# A Nanobody Against a DUF1722 Domain-Containing Protein

A tyrosine on a helix near the C-terminus of the target, a DUF1722 domain-containing protein from Lactobacillales, lies where the CDR1 and CDR3 loops of a 123-residue nanobody meet. All structures and binding effects described here come from computation, with none measured in the laboratory.

Target sequence: MSQWQQDWAYQKYWVMAHSQQHYNAIRQLARHNDWSATKQERYQQLLAEAEQITPTKATLTTAYQHVWGYFKKQCTLAEKQRYLNLLTNLTPAHDQLGPFLWQLTVKYEVAYLLASRLLRTFDQHENQR

Starting nanobody: DVQLVESGGGLVQPGGSLRLSCAASGFTYPPYSMGWFRQAPGKEREFIGGIILVGGRTYYAVSVKGRFTISRDNSKNTLYLQMNSLRPEDTAVYYCAAVVLLDEDGDSYTQYWGQGTLVTVSS

Predicted structure:
């Protein structure tokens, strides 16, 4: 696993929350397993472009639905109902779903998500160093 | 092949300190992240903190924030947990964990666990 792949694992749901187009472009960039200095520059450019795109309800919904998939097999009925309610009321300005998904990430010990850029943004809100 | 071996546990008085180590070996690929969990008798295992190897960012559960510090020695492939101001409620078996990514997209991964090391905080 190369250094760019580890960075991509960190970034990918965050990029998806900002732009499906940029998420797809980075995946296409990685297709041939032949990473180069040119591809590294393009990768950084795509990340910088995604930084400039404001999340919408649609892009947040897509990212959060992918994150929810990590909990489907183990969540309680109450947690599923809360997820659906928070998803229905989701807007970029009033996002209670992200913090809830962070709580589930911690509860269910999903180490991949504990380290994900998107989920980490909700840890800093209350209890990060 | 892959092994995570915790060490440094023991008996300590309240207010005391311990440093735990997690020696990592047998990885074909560098870990994406490493972390510490603990399990007190009769309770479910809980996350206490971790580190993302790219960038070195650490993060902690509220219950240990300000008292515990996670660090890593890249040259020795060893994860550390410095525990200060220990309390009786910190008594638990402490487990090291590591995440290894299996593909270039990070869609597939494996999580490894150590055997645990016992920390007892008692007068």
């Amino acid at each position: 696993m190369s250094q760019w792949q580890q960075d991509w694992a960190y970034q990918k749901y965050w990029v998806m929350a900002h732009s499906q187009q940029h998420y797809n472009a980075i995946r296409q960039l990685a297709r041939h397993n032949d990473w180069s200095a040119t591809k590294q520059e393009r990768y950084q450019q795509l990340l910088a472009e995604a930084e400039q795109i404001t999340p919408t309800k649609a892009t947040l919904t897509t990212a959060y639905q992918h994150v929810w998939g990590y909990f489907k097999k183990q969540c309680t009925l109450a947690e599923k109902q809360r997820y659906l309610n928070l998803l229905t009321n989701l807007t970029p300005a009033h996002d209670q779903l992200g913090p809830f998904l962070w709580q589930l990430t911690v509860k269910y010990e999903v180490a991949y998500l504990l380290a994900s850029r998107l989920l980490r943004t909700f840890d800093q809100h209350e209890n990060q160093r | 092949d892959v092994q995570l071996v915790e060490s440094g546990g023991g008996l300590v008085q309240p207010g005391g300190s311990l440093r735990l180590s997690c020696a990592a070996s047998g990885f074909t690929y560098p870990p994406y992240s490493m972390g510490w969990f603990r399990q007190a008798p009769g309770k479910e295992r809980e996350f206490i903190g971790g580190i993302i190897l790219v960038g070195g960012r650490t993060y902690y559960a509220v219950s240990v924030k300000g008292r515990f510090t996670i660090s890593r020695d890249n040259s020795k492939n060893t994860l550390y947990l410095q525990m200060n101001s220990l309390r009786p409620e910190d008594t638990a078996v402490y487990y090291c964990a590591a995440v290894v990514l299996l593909d270039e997209d990070g869609d597939s991964y494996t999580q490894y666990w150590g055997q645990g090391t016992l920390v007892t905080v008692s007068s």

Numbering is sequential along each chain and follows no antibody scheme. Target residues are marked as such, and all others belong to the nanobody.

That tyrosine, target Y112, initially touches Y32 in CDR1 and L101 and Y109 in CDR3. CDR2 lies against target Q6, Y10 and A115, while framework residues F37, R45 and F47 cover target E109 and L114. Each design modifies the best design so far, and its mutations carry forward only if it ranks higher.

## CDR3 and the rim of the site

The first design combines Y29R/R57N/L102T/G106R. Y29 in CDR1 and L102 in CDR3 graze target M1, G106 grazes target A9, K12 and Y112, and R57 in CDR2 has no stable partner. Predicted affinity is essentially unchanged, so the starting design stays. R29 still brushes target M1, the other new residues make no lasting contact, and D105 loses its bonds to target K12 and R27. Those bonds may be dispensable, or their loss may be offset.

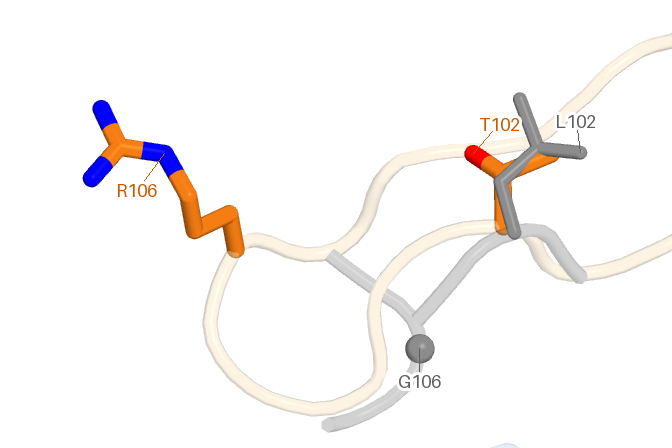
G106R and L102T with the old binder overlaid on the new pose, old side chains gray and new ones orange; target residues, blue in other close-ups, are too distant to appear. The close-ups each come from a single predicted structure, whose polar contacts are dashed; only those that persist from model to model count as bonds in the text.

L101S/Y109V alters two CDR3 neighbours of target Y112, with L101 also touching target M1 and Y109 touching target Y70. The design ranks far lower and cannot be placed reliably on the target. Shrinking both side chains probably removes too much packing around the target tyrosine, though neither mutation can be blamed alone.

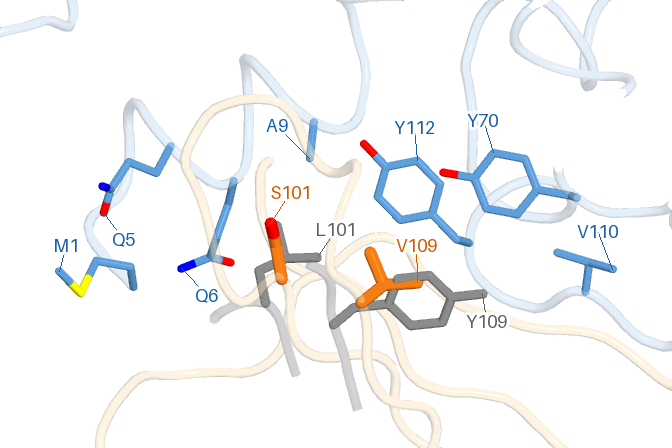
Y109V and L101S with target M1, Y70 and Y112.

In Y32L/V99E/D103I, the original Y32 rests against target Q6, A9 and Y112, V99 meets target A111, and D103 skims target M1. Predicted affinity falls steeply, and no dependable binding mode emerges. Losing an aromatic ring and putting a charge against a nonpolar alanine are both plausible causes.

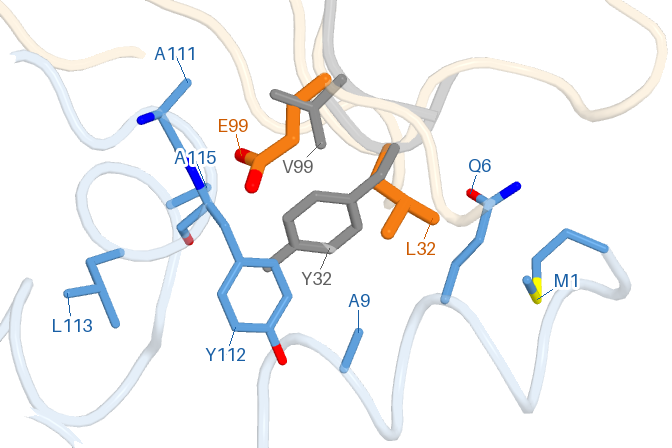
Y32L and V99E overlaid on the earlier pose, with target Q6, A9, A111 and Y112.

D107I replaces a CDR3 aspartate that forms a salt bridge with target K12. The ranking holds about level, and the mutation is set aside. I107 makes a backbone hydrogen bond with target Y70, while D105 takes over the salt bridge, which may explain the tolerance.

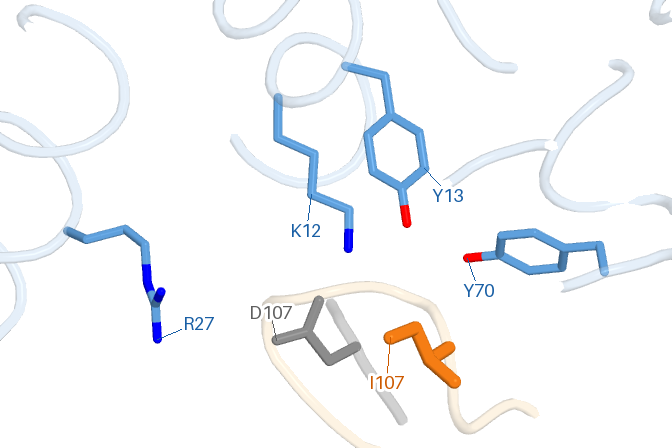
D107I with target K12, Y13, R27 and Y70.

## Around target A111 and Y112

S33N changes a CDR1 serine that has no consistent contact with the target. The modelled interaction gets stronger, and N33 is kept. It donates a hydrogen bond to the backbone of target A111, suggesting that the longer amide spans a gap that serine cannot.

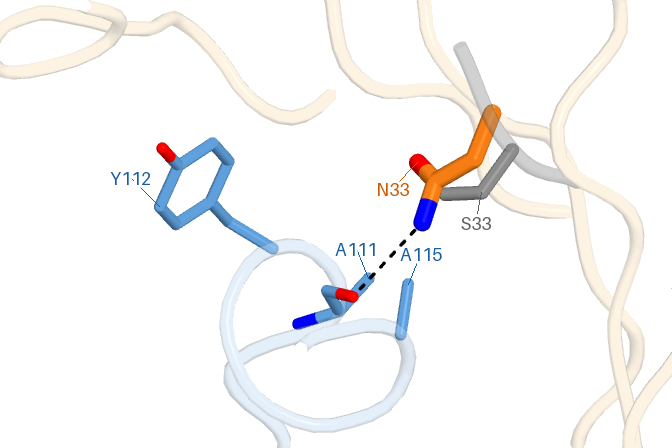
S33N with target A111, Y112 and A115.

Y59D/Q111F acts on two loops. Y59 in CDR2 lies across target L114, A115 and R120, while Q111 in CDR3 hydrogen-bonds to the backbone of target E109 and A111. Predicted affinity drops sharply, leaving the pose uncertain. Either change could be responsible, since aspartate lacks tyrosine's broad surface and a phenyl ring cannot replace glutamine's hydrogen bonds.

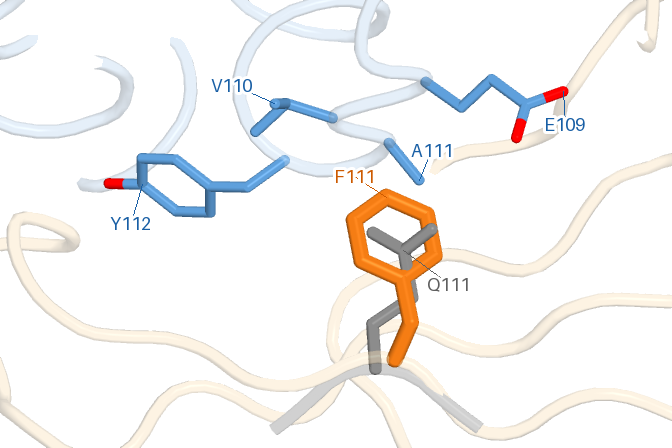
Q111F overlaid on the earlier pose, with target E109, V110, A111 and Y112.

G106V adds a side chain to a CDR3 glycine that now makes a backbone hydrogen bond with target Y112. This design ranks higher and becomes the best so far. Valine retains that bond, adds another with target K12 and nestles against target Q5, W8, A9 and K12. Filling this space apparently outweighs the loss of D105's backbone bond to target K12.

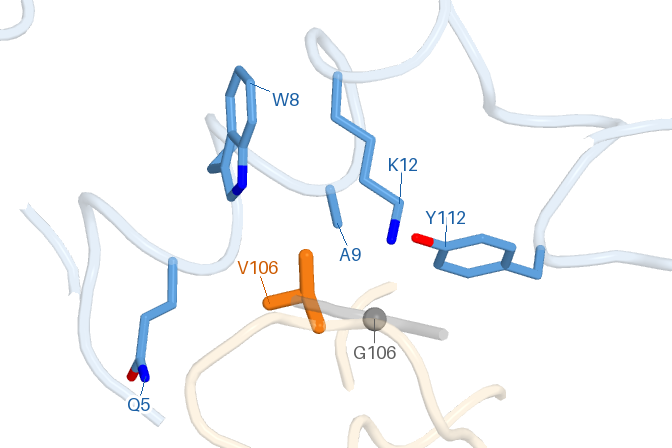
G106V with target Q5, W8, A9, K12 and Y112.

## Along the target's N-terminal helix

P31S/I52V/V99M/D107Q involves all three loops. P31 brushes target Q6, I52 sits against target Y10 and A115, V99 touches target A111 and Y112, and D107 pairs with target K12 and R27. The modelled interaction gets much weaker. With no trustworthy pose, the cause is unresolved, although reshaping two nonpolar contacts at once may spoil the fit.

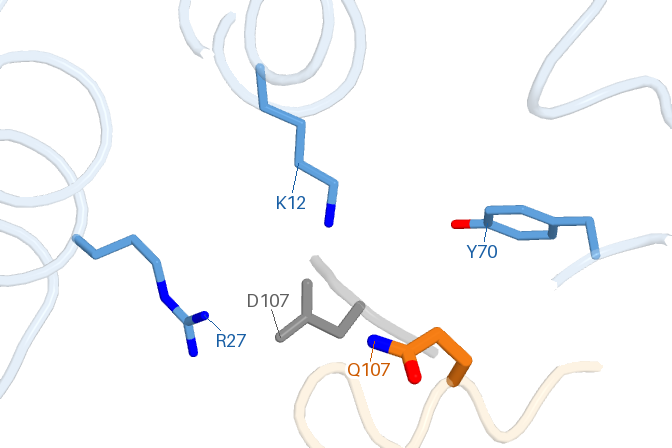
D107Q overlaid on the earlier pose, with target K12, R27 and Y70.

L101Y puts an aromatic ring where leucine contacts target M1, A9 and Y112. The design ranks far lower, and no convincing complex forms in the model. This single mutation suggests that the space suits leucine's branched chain but cannot accommodate a longer, rigid phenol.

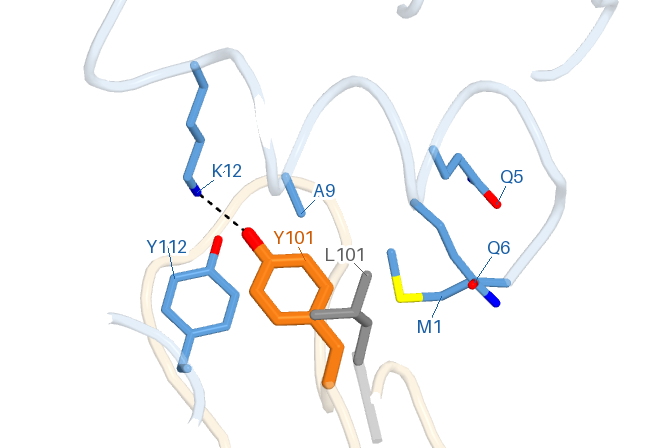
L101Y with target M1, Q5, A9 and Y112.

E104A shortens a CDR3 glutamate that touches target N33 and makes a backbone hydrogen bond with target Q5. Predicted affinity hardly moves, so E104 stays. Alanine only skims target M1, W4 and Q5, and D107 loses its salt bridge to target R27. The acidic side chain seems to contribute little overall.

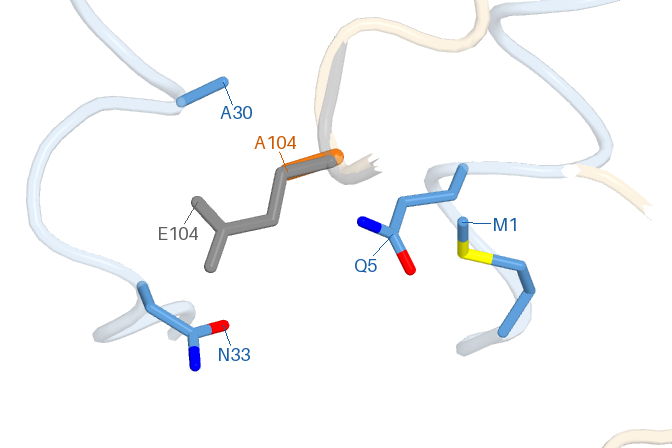
E104A with target M1, Q5, A30 and N33.

P31I/Y32F/N33A/E104D revisits that glutamate together with CDR1. P31 grazes target Q6, and Y32 touches target Q6, A9, Y112 and A115. Y32 and N33 also hydrogen-bond to the backbone of target Y10 and A111, respectively. Predicted affinity falls. F32 keeps the ring's packing and extends it to target Y10, but both hydrogen bonds disappear and D104 has no stable partner. Given the earlier gain from S33N, N33A is a reasonable suspect, though it is not isolated here.

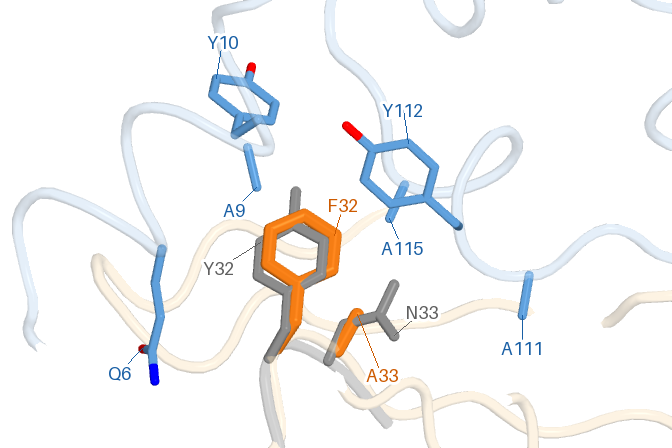
Y32F and N33A with target Q6, Y10, A111, Y112 and A115.

V106I adds one carbon to the valine lying against target Q5, W8, A9 and K12. The modelled interaction weakens. Isoleucine loses the contact with target Q5 and the backbone bond with target K12, and L101 and E104 also lose contacts. The extra bulk probably nudges the loop out of place.

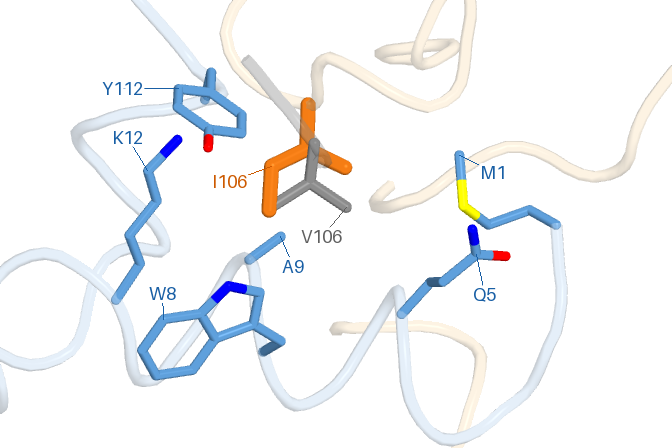
V106I with target Q5, W8, A9, K12 and Y112.

## The surfaces near target Y10 and Y70

I52A trims the CDR2 side chain that rests on target Y10 and A115. A large fall in predicted affinity follows. Alanine reaches neither residue, and framework F37 loses contact with target L114. Isoleucine likely fills a hydrophobic gap and helps seat the neighbouring surface.

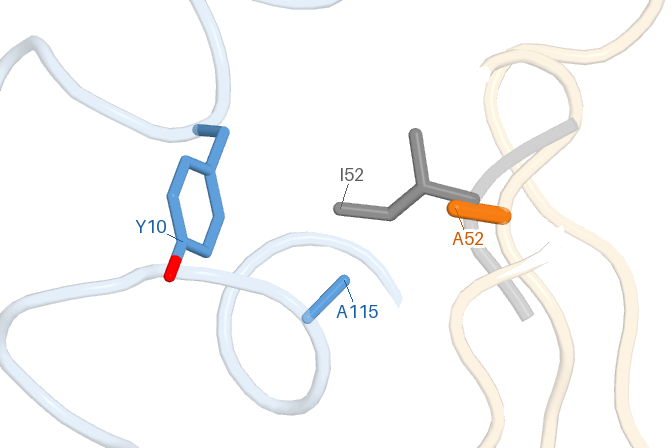
I52A with target Y10 and A115.

V106S/Y109N makes CDR3 more polar, replacing the valine against the target's N-terminal helix and the tyrosine against target Y70 and Y112. Predicted affinity rises, and both mutations carry forward. S106 touches target A9 and Y112, while N109 hydrogen-bonds to target Y70 and stays against target Y112. The new bond may compensate for reduced packing, but the two contributions cannot be separated.

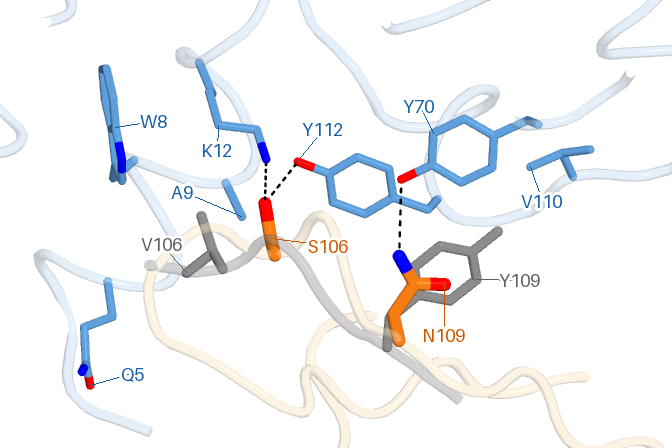
V106S and Y109N with target A9, K12, Y70 and Y112.

In P31I/Y32F/E104R, the outgoing P31 brushes target Q6 and E104 now only grazes target W8 and A30. Y32 contacts target Q6, A9 and Y112 and bonds to the backbone of target Y10. The design ranks higher and is adopted. I31 makes a backbone hydrogen bond with target Q6, F32 adds packing against target Y10 and A115, and R104 reaches target W4, H32 and N33 and bonds to the backbone of target R31. Broader packing plausibly helps. P31I/Y32F ranks lower when combined with N33A/E104D in an earlier background, so its context appears to matter.

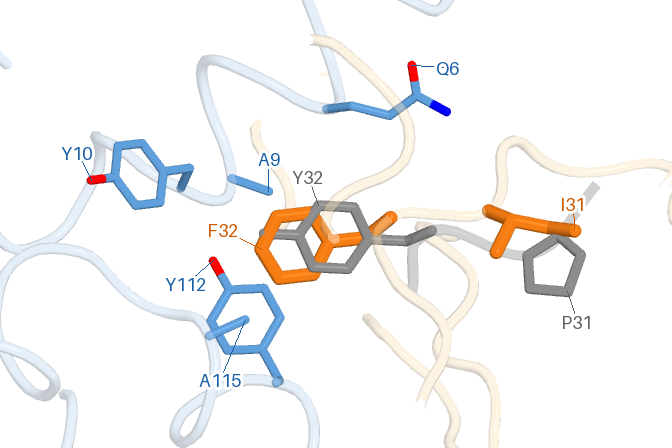
Y32F and P31I with target Q6, A9, Y10, Y112 and A115.

## The loop tips and the central patch

Y29N/G56D/R104A/D105T changes two positions without stable contacts, Y29 in CDR1 and G56 in CDR2. It also replaces the arginine beside target W4, H32 and N33 and the aspartate paired with target R27. The modelled interaction strengthens, making this the best design so far. A104 still touches target W4, T105 only skims target R27 and A30, and N29 and D56 remain unengaged. The contacts do not explain the gain.

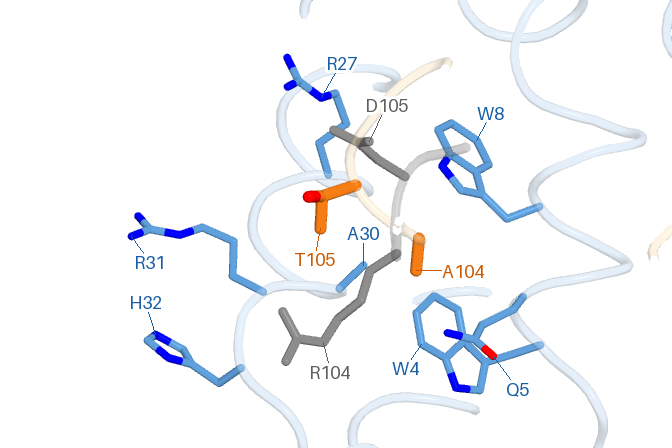
R104A and D105T with target W4, R27, A30, R31 and H32.

V54Y enlarges a CDR2 residue lying against target Q3, Q6 and D7. The design ranks about the same, and valine is retained. Tyrosine meets the same partners, suggesting that this edge has room for a ring but little to offer it.

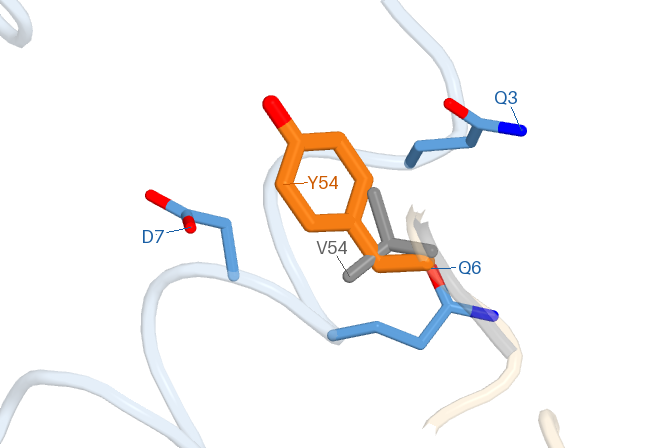
V54Y with target Q3, Q6 and D7.

F32I/N33W/D107L replaces the ring among target Q6, A9, Y10, Y112 and A115, the amide bonded to target A111, and the acid paired with target K12. Predicted affinity falls a long way. I32 keeps only target Q6 and Y112, W33 touches target A111 and A115 without the hydrogen bond, and L107 lies against target W8, A9 and K12. Because D107I is tolerated in the starting design, the CDR1 mutations are the likelier cause.

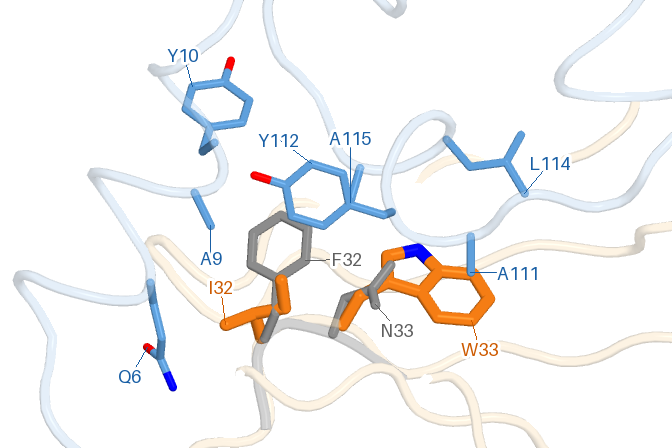
F32I and N33W with target Q6, Y10, A111, Y112 and A115.

## The whole interface

The best design overall carries Y29N/P31I/Y32F/S33N/G56D/E104A/D105T/G106S/Y109N. It ranks far higher than the starting nanobody, and its interface is predicted with confidence.

Final nanobody: DVQLVESGGGLVQPGGSLRLSCAASGFTNPIFNMGWFRQAPGKEREFIGGIILVGDRTYYAVSVKGRFTISRDNSKNTLYLQMNSLRPEDTAVYYCAAVVLLDATSDSNTQYWGQGTLVTVSS

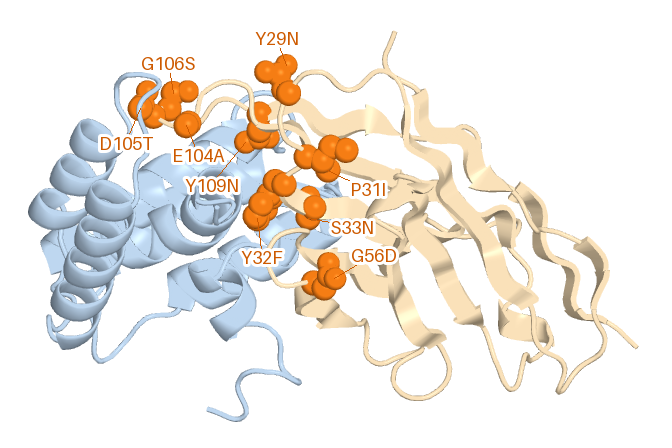
The final complex, with the target pale blue, the nanobody pale orange and side chains that differ from the start as orange spheres.

The predictions favor a closely fitted nonpolar centre around target A9, Y10, A111, Y112 and A115, supplied by an aromatic ring at nanobody position 32, isoleucine at 52, valine at 99 and leucine at 101. Amides complement this packing: N33 and Q111 bond to the target backbone, and N109 bonds to target Y70. Y59 and the framework cover the adjoining surface. Single mutations support the choices at 33, 52 and 101, while the others rest on contacts and combined changes.

Position 106 suits a compact residue, either valine or, alongside N109, serine. Positions 54, 104 and 107 are more forgiving, and individual CDR3 salt bridges appear expendable. The models disfavor cutting 52 down to alanine, placing tyrosine at 101 or enlarging 106 to isoleucine, as well as combinations that remove the ring at 32 or 59 or the amide at 33 or 111.